Designing a nanobody against sepiapterin reductase

The target was sepiapterin reductase from Apocrita, the insect group that includes wasps, bees and ants. The site was a largely hydrophobic surface formed by the start of the chain, a nearby helix and several strands.

Target sequence: MSIEALSGKVFLLVTGASRGIGRQIAITFGSMLEEGSRVLLLARNKDALQEVAKNIPSKVKVCTISADLNKLTNKTKFEEFLSESLKETTPNAFNRMVLIHNVGSIGNVSQVNDIWDINIWREFYDLNFFIPTVLNTVVMNTFNSKIIKKMVINITSLFGIQAVIGCGQYCSVKAAREMYFKINLKYCSQTVYRNSI

The binder was a 122-residue nanobody, numbered here sequentially along its chain.

Starting sequence: QVQLQESGGGLVQAGGSLRLSCAASGTDGFIIASGWYRQAPGKERELVAGIILFVFTLYADSVKGRFTISRDNAKNTVYLQMNSLKPEDTAVYYCAVSLAGDIRSLFEFDYWGQGTQVTVSS

Computed backbone of the complex, before any changes:
Amino acid sequence: MSIEALSGKVFLLVTGASRGIGRQIAITFGSMLEEGSRVLLLARNKDALQEVAKNIPSKVKVCTISADLNKLTNKTKFEEFLSESLKETTPNAFNRMVLIHNVGSIGNVSQVNDIWDINIWREFYDLNFFIPTVLNTVVMNTFNSKIIKKMVINITSLFGIQAVIGCGQYCSVKAAREMYFKINLKYCSQTVYRNSI
Amino acid sequence: QVQLQESGGGLVQAGGSLRLSCAASGTDGFIIASGWYRQAPGKERELVAGIILFVFTLYADSVKGRFTISRDNAKNTVYLQMNSLKPEDTAVYYCAVSLAGDIRSLFEFDYWGQGTQVTVSS
Repeated sequence: MSIEALSGKVFLLVTGASRGIGRQIAITFGSMLEEGSRVLLLARNKDALQEVAKNIPSKVKVCTISADLNKLTNKTKFEEFLSESLKETTPNAFNRMVLIHNVGSIGNVSQVNDIWDINIWREFYDLNFFIPTVLNTVVMNTFNSKIIKKMVINITSLFGIQAVIGCGQYCSVKAAREMYFKINLKYCSQTVYRNSI
Repeated sequence: QVQLQESGGGLVQAGGSLRLSCAASGTDGFIIASGWYRQAPGKERELVAGIILFVFTLYADSVKGRFTISRDNAKNTVYLQMNSLKPEDTAVYYCAVSLAGDIRSLFEFDYWGQGTQVTVSS
């Protein structure tokens, strides 16, 4: 028995893939993919990514890229990541593209005592809004053919954010990101909210 | 501890419809996957439908096109809409769920409901 939305040749991209929900999705979906499918896993911890890749059947080509997404300031690196994962193939070889956005965190909220510092604001927005939206744009442009069925899943967490007083930075970025994915959901995306942990 | 309560079963004529509901309570975590299983008398329990992340659905061949699984995250409830019912759909229907972090593969559900009877008369 197979998931119809994961049938055919799939390009699966999971960010934050080394632990938690991202890891579970990478292994579960990667285990269901047909031969000829490809998986791109992005996270900071290289060893953890390699462990995730070992749990995906070898008939599926898995590319792991260890990167601190907060340090990426332009689209060129994301284009390089996709080019590496698409070695010896093209986007049009795939029936489906599935993008799982699982990167984004409350940051270190205990340090918001410095929220007047514009650099702290910039770093927070980079991780939680600008970088995810730039990655999303690069992926959508790479897989831009109408013959490719596209699905974008935005996974976010409300737990640590709801538990912390003084959530002005977070509330603003949450609103912006939710509006971005509302527009994206109109075009074949889903937002999944965690309501705990 | 996750608790699952099925409802919506009963007696229906062939060709009729039923909607099963499974409400989850006691959950501190994210339900990443839900499924409906059925067991007819003298038969093994079989997966009827599954849903992952609200959108990735799968169906047994015997129910494809007649049954629809869906999930309401706000109500923490999974549904099975059963149309064009046949006498061979008669079984006890069980819902099952997995939390994020609790499973390593699809269909290894740790939490199960007690079941609801569906009887389809000819």

At the outset, the binder's CDR2 lay against target I3, I25, F29, M151, I153 and V192, while CDR1 and CDR3 reached target I21 and Q24. Each variant was built on the best design so far, called the template. All structures and effects on binding were computed, and none was tested experimentally.

1. The first variant carried T57L, at a CDR2 threonine that only grazed target I3 and E4. Once this mutation was in place, the binder was predicted to hold the target about as before, so the template stayed. The leucine merely skimmed target S2, I3 and E4, suggesting that it had little surface to bury.

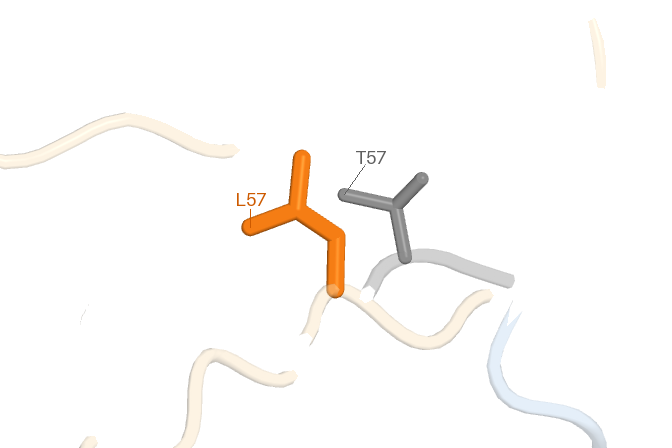
T57L is shown with the old side chain in gray and the new one in orange, while target residues, blue in these close-ups, are too distant to appear. Throughout, dashed lines are the polar contacts of just the one model drawn; the text counts only contacts that most of the models share.

2. Next came A100E in CDR3, where the alanine rested on target I21. Due to this mutation, the modelled interaction was reinforced, and the variant became the template. The glutamate kept the I21 contact and added a salt bridge to target R194. Pairing with that positive charge, which a methyl group could not do, probably explained the gain.

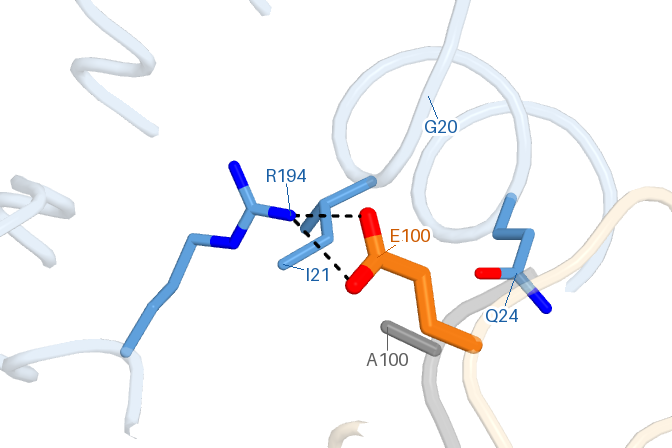
A100E is shown with target G20, I21, Q24 and R194.

3. This variant combined I32D, I103T and F107L. Both isoleucines had brushed target Q24, and the phenylalanine lay against target M32. Here is what the combination did: it raised predicted affinity, and all three mutations were kept. Binder D32 met target I21 and formed a salt bridge with R194, binder T103 hydrogen-bonded to target R23 and Q24, and binder L107 covered target T28 and M32. Binder S105 and L106 also gained contacts along that helix. Polar groups finding partners plausibly helped, though no single mutation could be credited.

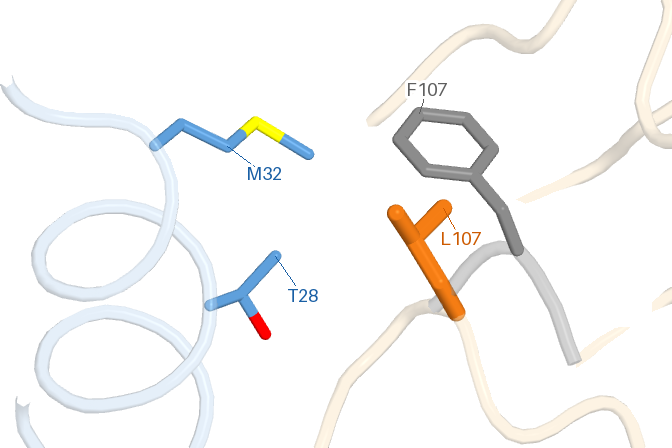
F107L is shown with target T28 and M32.

4. R104L replaced a CDR3 arginine that leaned on target I27 and N55. With leucine included, the binder was expected to track the template closely, and the template was retained. The leucine made only glancing contacts with those residues and their neighbors, so the arginine's packing apparently contributed little.

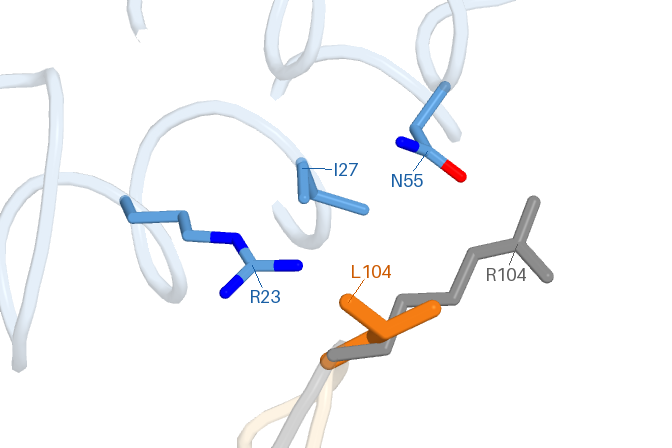
R104L is shown with target R23, I27 and N55.

5. The change here was V55P, at a CDR2 valine touching target Q190. The computed verdict was destabilizing for binding, and the mutation was dropped. Proline still reached Q190, but binder G101 lost its hydrogen bond to target Q24, and binder L106 and L107 lost target I25 and M32, respectively. Proline's constrained backbone may have shifted how the whole nanobody sat.

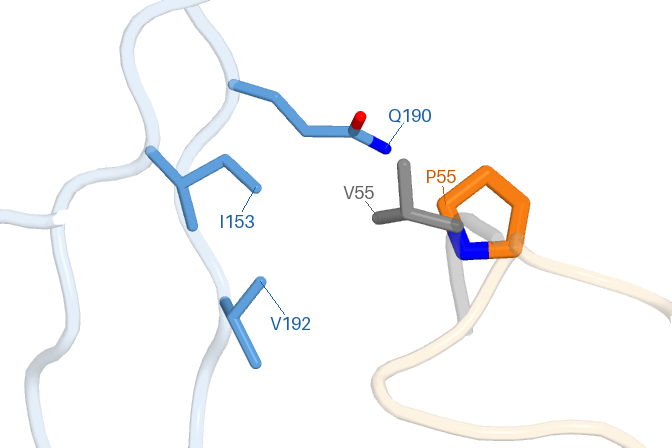
V55P is shown with target I153, Q190 and V192.

6. Consider S105Y with L106R. The serine had hydrogen-bonded to target T28, and the leucine had nestled among target I21, Q24, I25 and T28. The pair greatly worsened predicted binding and was discarded. No reliable bound arrangement emerged. Forcing a charge into the leucine's largely nonpolar seat was a plausible cause, although the bulky tyrosine could also have been responsible.

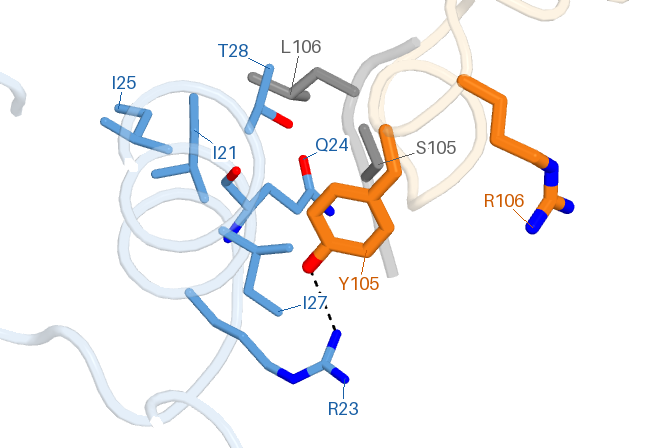
S105Y and L106R are shown with target I21, R23, Q24, I25, I27 and T28.

7. L53V, Y59W and L107Y came together. Binder L53 had contacted target I25 and V192, binder Y59 had skimmed target M1 and S2, and binder L107 had covered target T28 and M32. Once these were introduced, the binder was predicted to hold far more loosely, and the template stood. The complex could not be modelled with confidence. Shortening one hydrophobic contact while enlarging two side chains may have spoiled the fit.

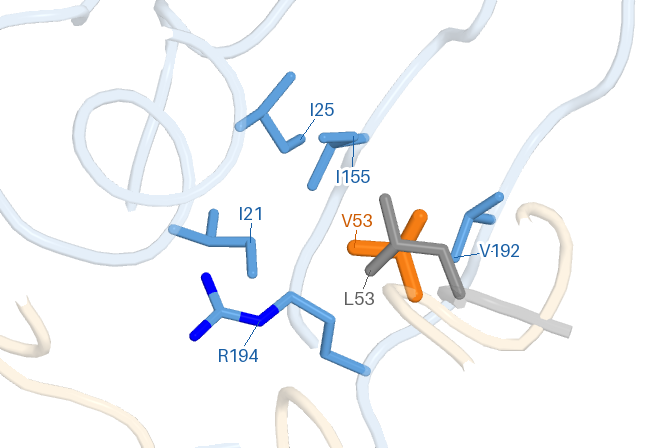
L53V is shown with target I21, I25, I155, V192 and R194.

8. V55A and F56I altered neighbors in CDR2. The valine touched target Q190, while the phenylalanine sat among target I3, A5, F29, M151 and I153. Due to these mutations, the modelled interaction was severely undermined, and neither was kept. The alanine had no consistent partner, the isoleucine retained only I3 and F29, and binder L106 lost target I25. The smaller side chains probably left this hydrophobic surface underfilled.

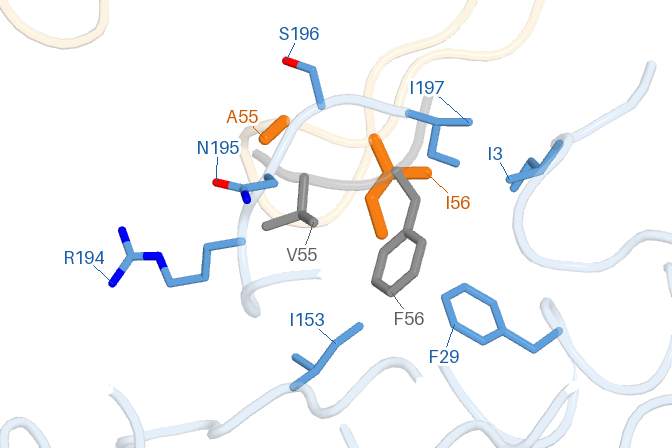
F56I and V55A are shown with target I3, F29, I153 and R194 through I197.

9. This variant carried F30V, F56Y, G101S and T103H. Binder F30 had rested on target R194, and F56 had occupied its hydrophobic pocket. Binder G101 had hydrogen-bonded to target Q24, and T103 to both R23 and Q24. Together the mutations sharply lowered predicted affinity and were rejected. With no dependable structure, the cause remained open, though a hydroxyl in the pocket or disturbed CDR3 hydrogen bonds could have contributed.

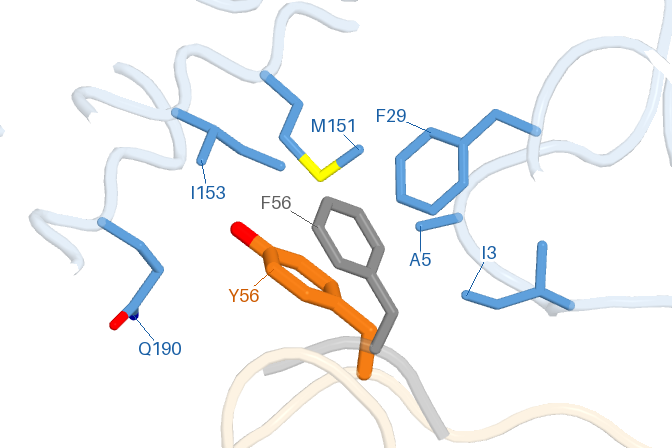
F56Y is shown with target I3, A5, F29, M151, I153 and Q190.

10. F56L and L106I changed the pocket phenylalanine and the leucine lying across target I21, Q24, I25 and T28. With both included, the binder was expected to fall far short of the template, which stayed. Binder L56 reached only target F29 and M151, binder I106 lost its packing with Q24 and I25, and binder R104 slipped off target I27. Both replacements were hydrophobic, so size and shape seemed to matter as well.

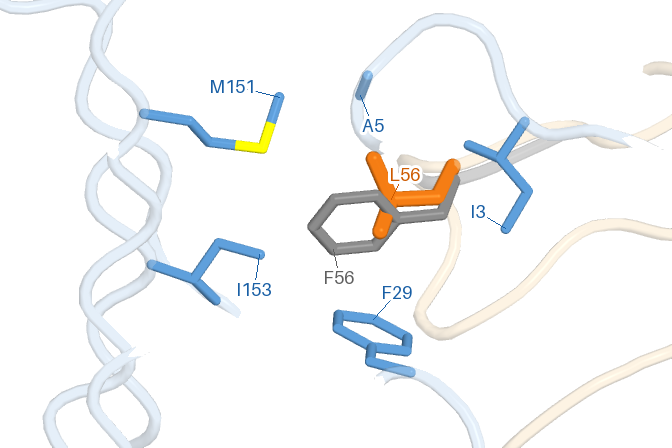
F56L is shown with target I3, A5, F29, M151 and I153.

11. The changes were F54L and Y59L, where the phenylalanine had lain on target V192 and the tyrosine had grazed target M1 and S2. The computed verdict was stabilizing for binding, and this became the template. Binder L54 only brushed target Q190, but L59 formed a backbone-to-backbone hydrogen bond with target S2. A slimmer side chain may have let the two backbones approach, although the mutations were not tested separately.

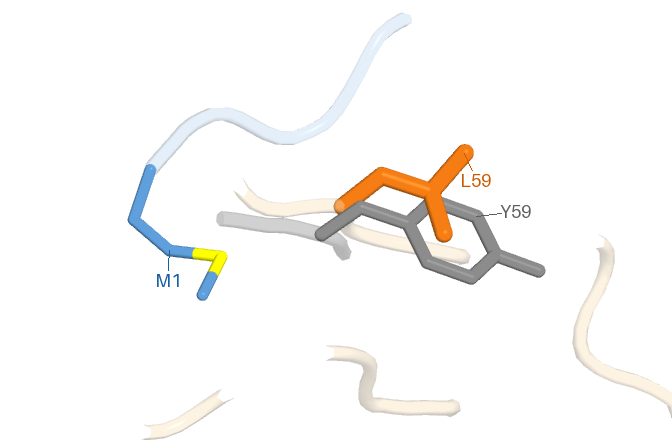
Y59L is shown with target M1.

12. Consider F30G, which removed a CDR1 ring lying on target V192 and R194. It left predicted binding about the same and was not adopted. The glycine scarcely reached target N195, and binder D28 lost its hydrogen bond to that residue. The contacts did not explain why these losses cost so little.

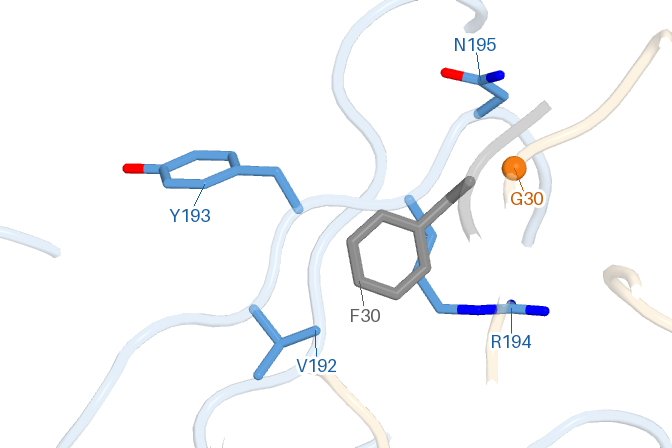
F30G is shown with target V192, Y193, R194 and N195.

13. Next were I52T, L59F and E100D. Binder I52 had touched target F29, and L59 had bonded to the backbone of target S2. Binder E100 had lain along target R194 and N195, hydrogen-bonding to the latter's backbone. Once all three were made, predicted binding was much looser, and the template remained. No trustworthy complex was obtained. A polar residue beside F29, a ring restored at binder position 59 or a shorter acid could each have hurt.

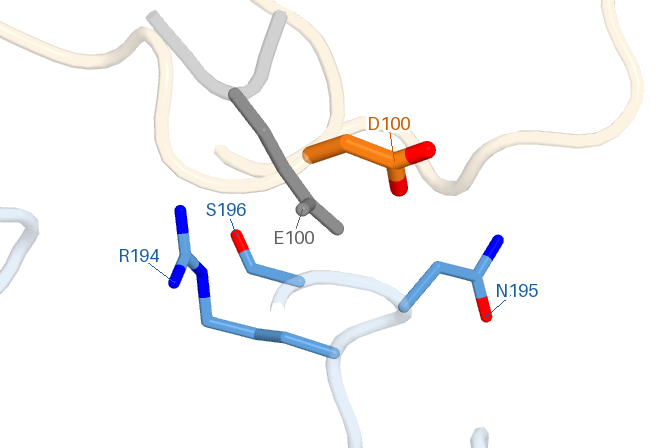
E100D is shown with target R194, N195 and S196, with the variant laid onto the earlier design's pose.

14. This variant combined D28Y, L59E and R104I. Binder D28 and L59 had hydrogen-bonded to target N195 and S2, respectively, while R104 had touched target I27 and bonded to N55. Due to the combination, the modelled interaction was weakened, and it was set aside. The tyrosine found no stable partner, the glutamate preserved the S2 backbone bond, and the isoleucine kept only I27. Lost polar contacts were one possibility, but both had been dispensable in earlier variants, so the cause was unclear.

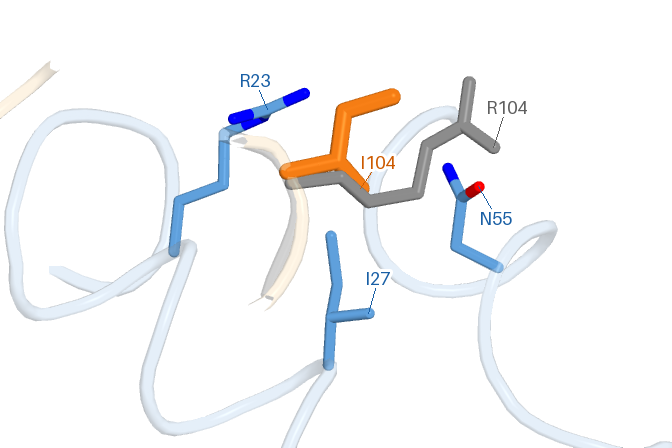
R104I is shown with target R23, I27 and N55.

15. F30A, D32I, E100A and D102S came next. Binder F30, D32 and E100 had clustered around target R194, with D32 forming a salt bridge, while D102 had grazed target Q24. Here is what the set did: it lowered predicted affinity, so the template stayed. Binder I32 and A100 settled on target I21, and A30 and S102 made only faint contacts. Binder L59 and T103 lost their hydrogen bonds to target S2 and Q24, respectively, despite some added CDR2 packing. Since removing the F30 ring alone had been tolerated, losing the acids near R194 was the likelier cause.

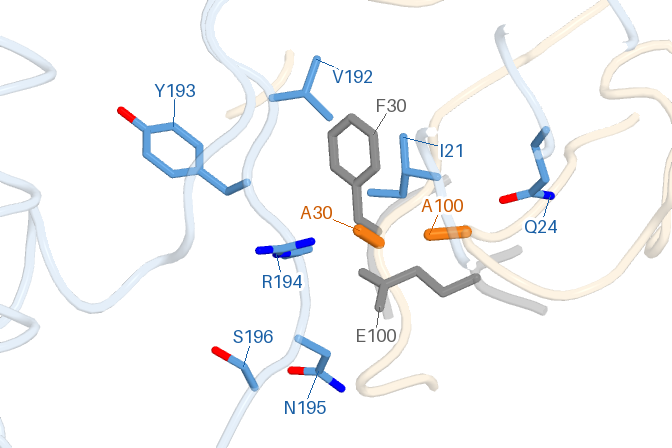
F30A and E100A are shown with target I21, Q24 and V192 through S196.

16. L59P and L106V replaced the leucine bonded to target S2 and the leucine seated on the target helix. With these included, the binder was expected to underperform the template badly, and both were discarded. The model gave no credible placement. Proline lacks the backbone hydrogen that may have served the S2 bond, and valine has less reach than leucine, so either could have been at fault.

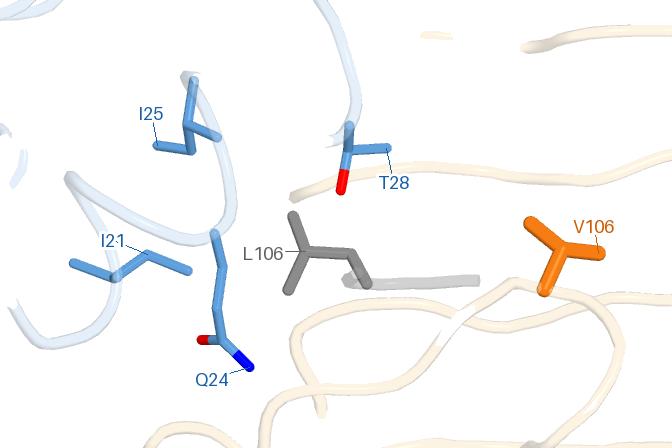
L106V is shown with target I21, Q24, I25 and T28, with the variant laid onto the earlier design's pose.

17. The changes were G29S, T57M, S98R and D110N. Binder G29 had skimmed target N195, T57 had skimmed target S2, I3 and E4, and the other two had no regular partners. The computed verdict was favorable for binding, and all four were kept. Binder S29 and M57 retained those light contacts, R98 brushed target Q24, and N110 stayed clear. Binder L54 gained packing with target Q190, while D28, T103 and S105 each lost a hydrogen bond. These contacts did not account for the improvement.

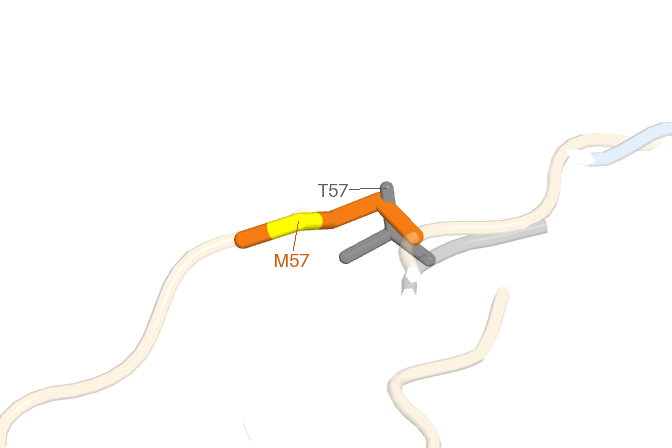
T57M is shown, with no target residue close enough to be drawn.

That last variant was the best overall, with a confidently modelled interface and predicted binding far better than the start. It carried G29S, I32D, F54L, T57M, Y59L, S98R, A100E, I103T, F107L and D110N.

Final sequence: QVQLQESGGGLVQAGGSLRLSCAASGTDSFIDASGWYRQAPGKERELVAGIILLVFMLLADSVKGRFTISRDNAKNTVYLQMNSLKPEDTAVYYCAVRLEGDTRSLLEFNYWGQGTQVTVSS

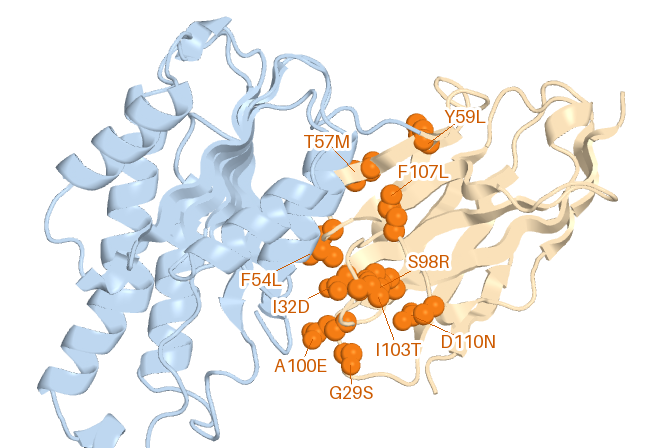
The final complex is shown with the target in pale blue, the binder in pale orange and the side chains that differ from the start as orange spheres.

So what did this target want? The predictions favored a hydrophobic core with polar partners around it. Binder F56 filled the pocket around target I3, F29, M151 and I153, flanked by nonpolar I52, L53, V55 and L58, while binder L106 covered target I21, I25 and T28. Every variant that replaced F56 or L106 fared far worse, though always with other mutations present.

Around that core, the predictions favored acids facing target R194, most clearly binder E100 and probably D32. They also favored hydrogen bonds from binder G101 and T103 to target Q24, and leucine at binder position 59, whose backbone paired with target S2. Binder positions 30, 57 and 104 tolerated the single substitutions tried. The changes to avoid, by these predictions, were proline at binder position 55 and, less certainly, smaller, differently branched or more polar side chains in the hydrophobic core.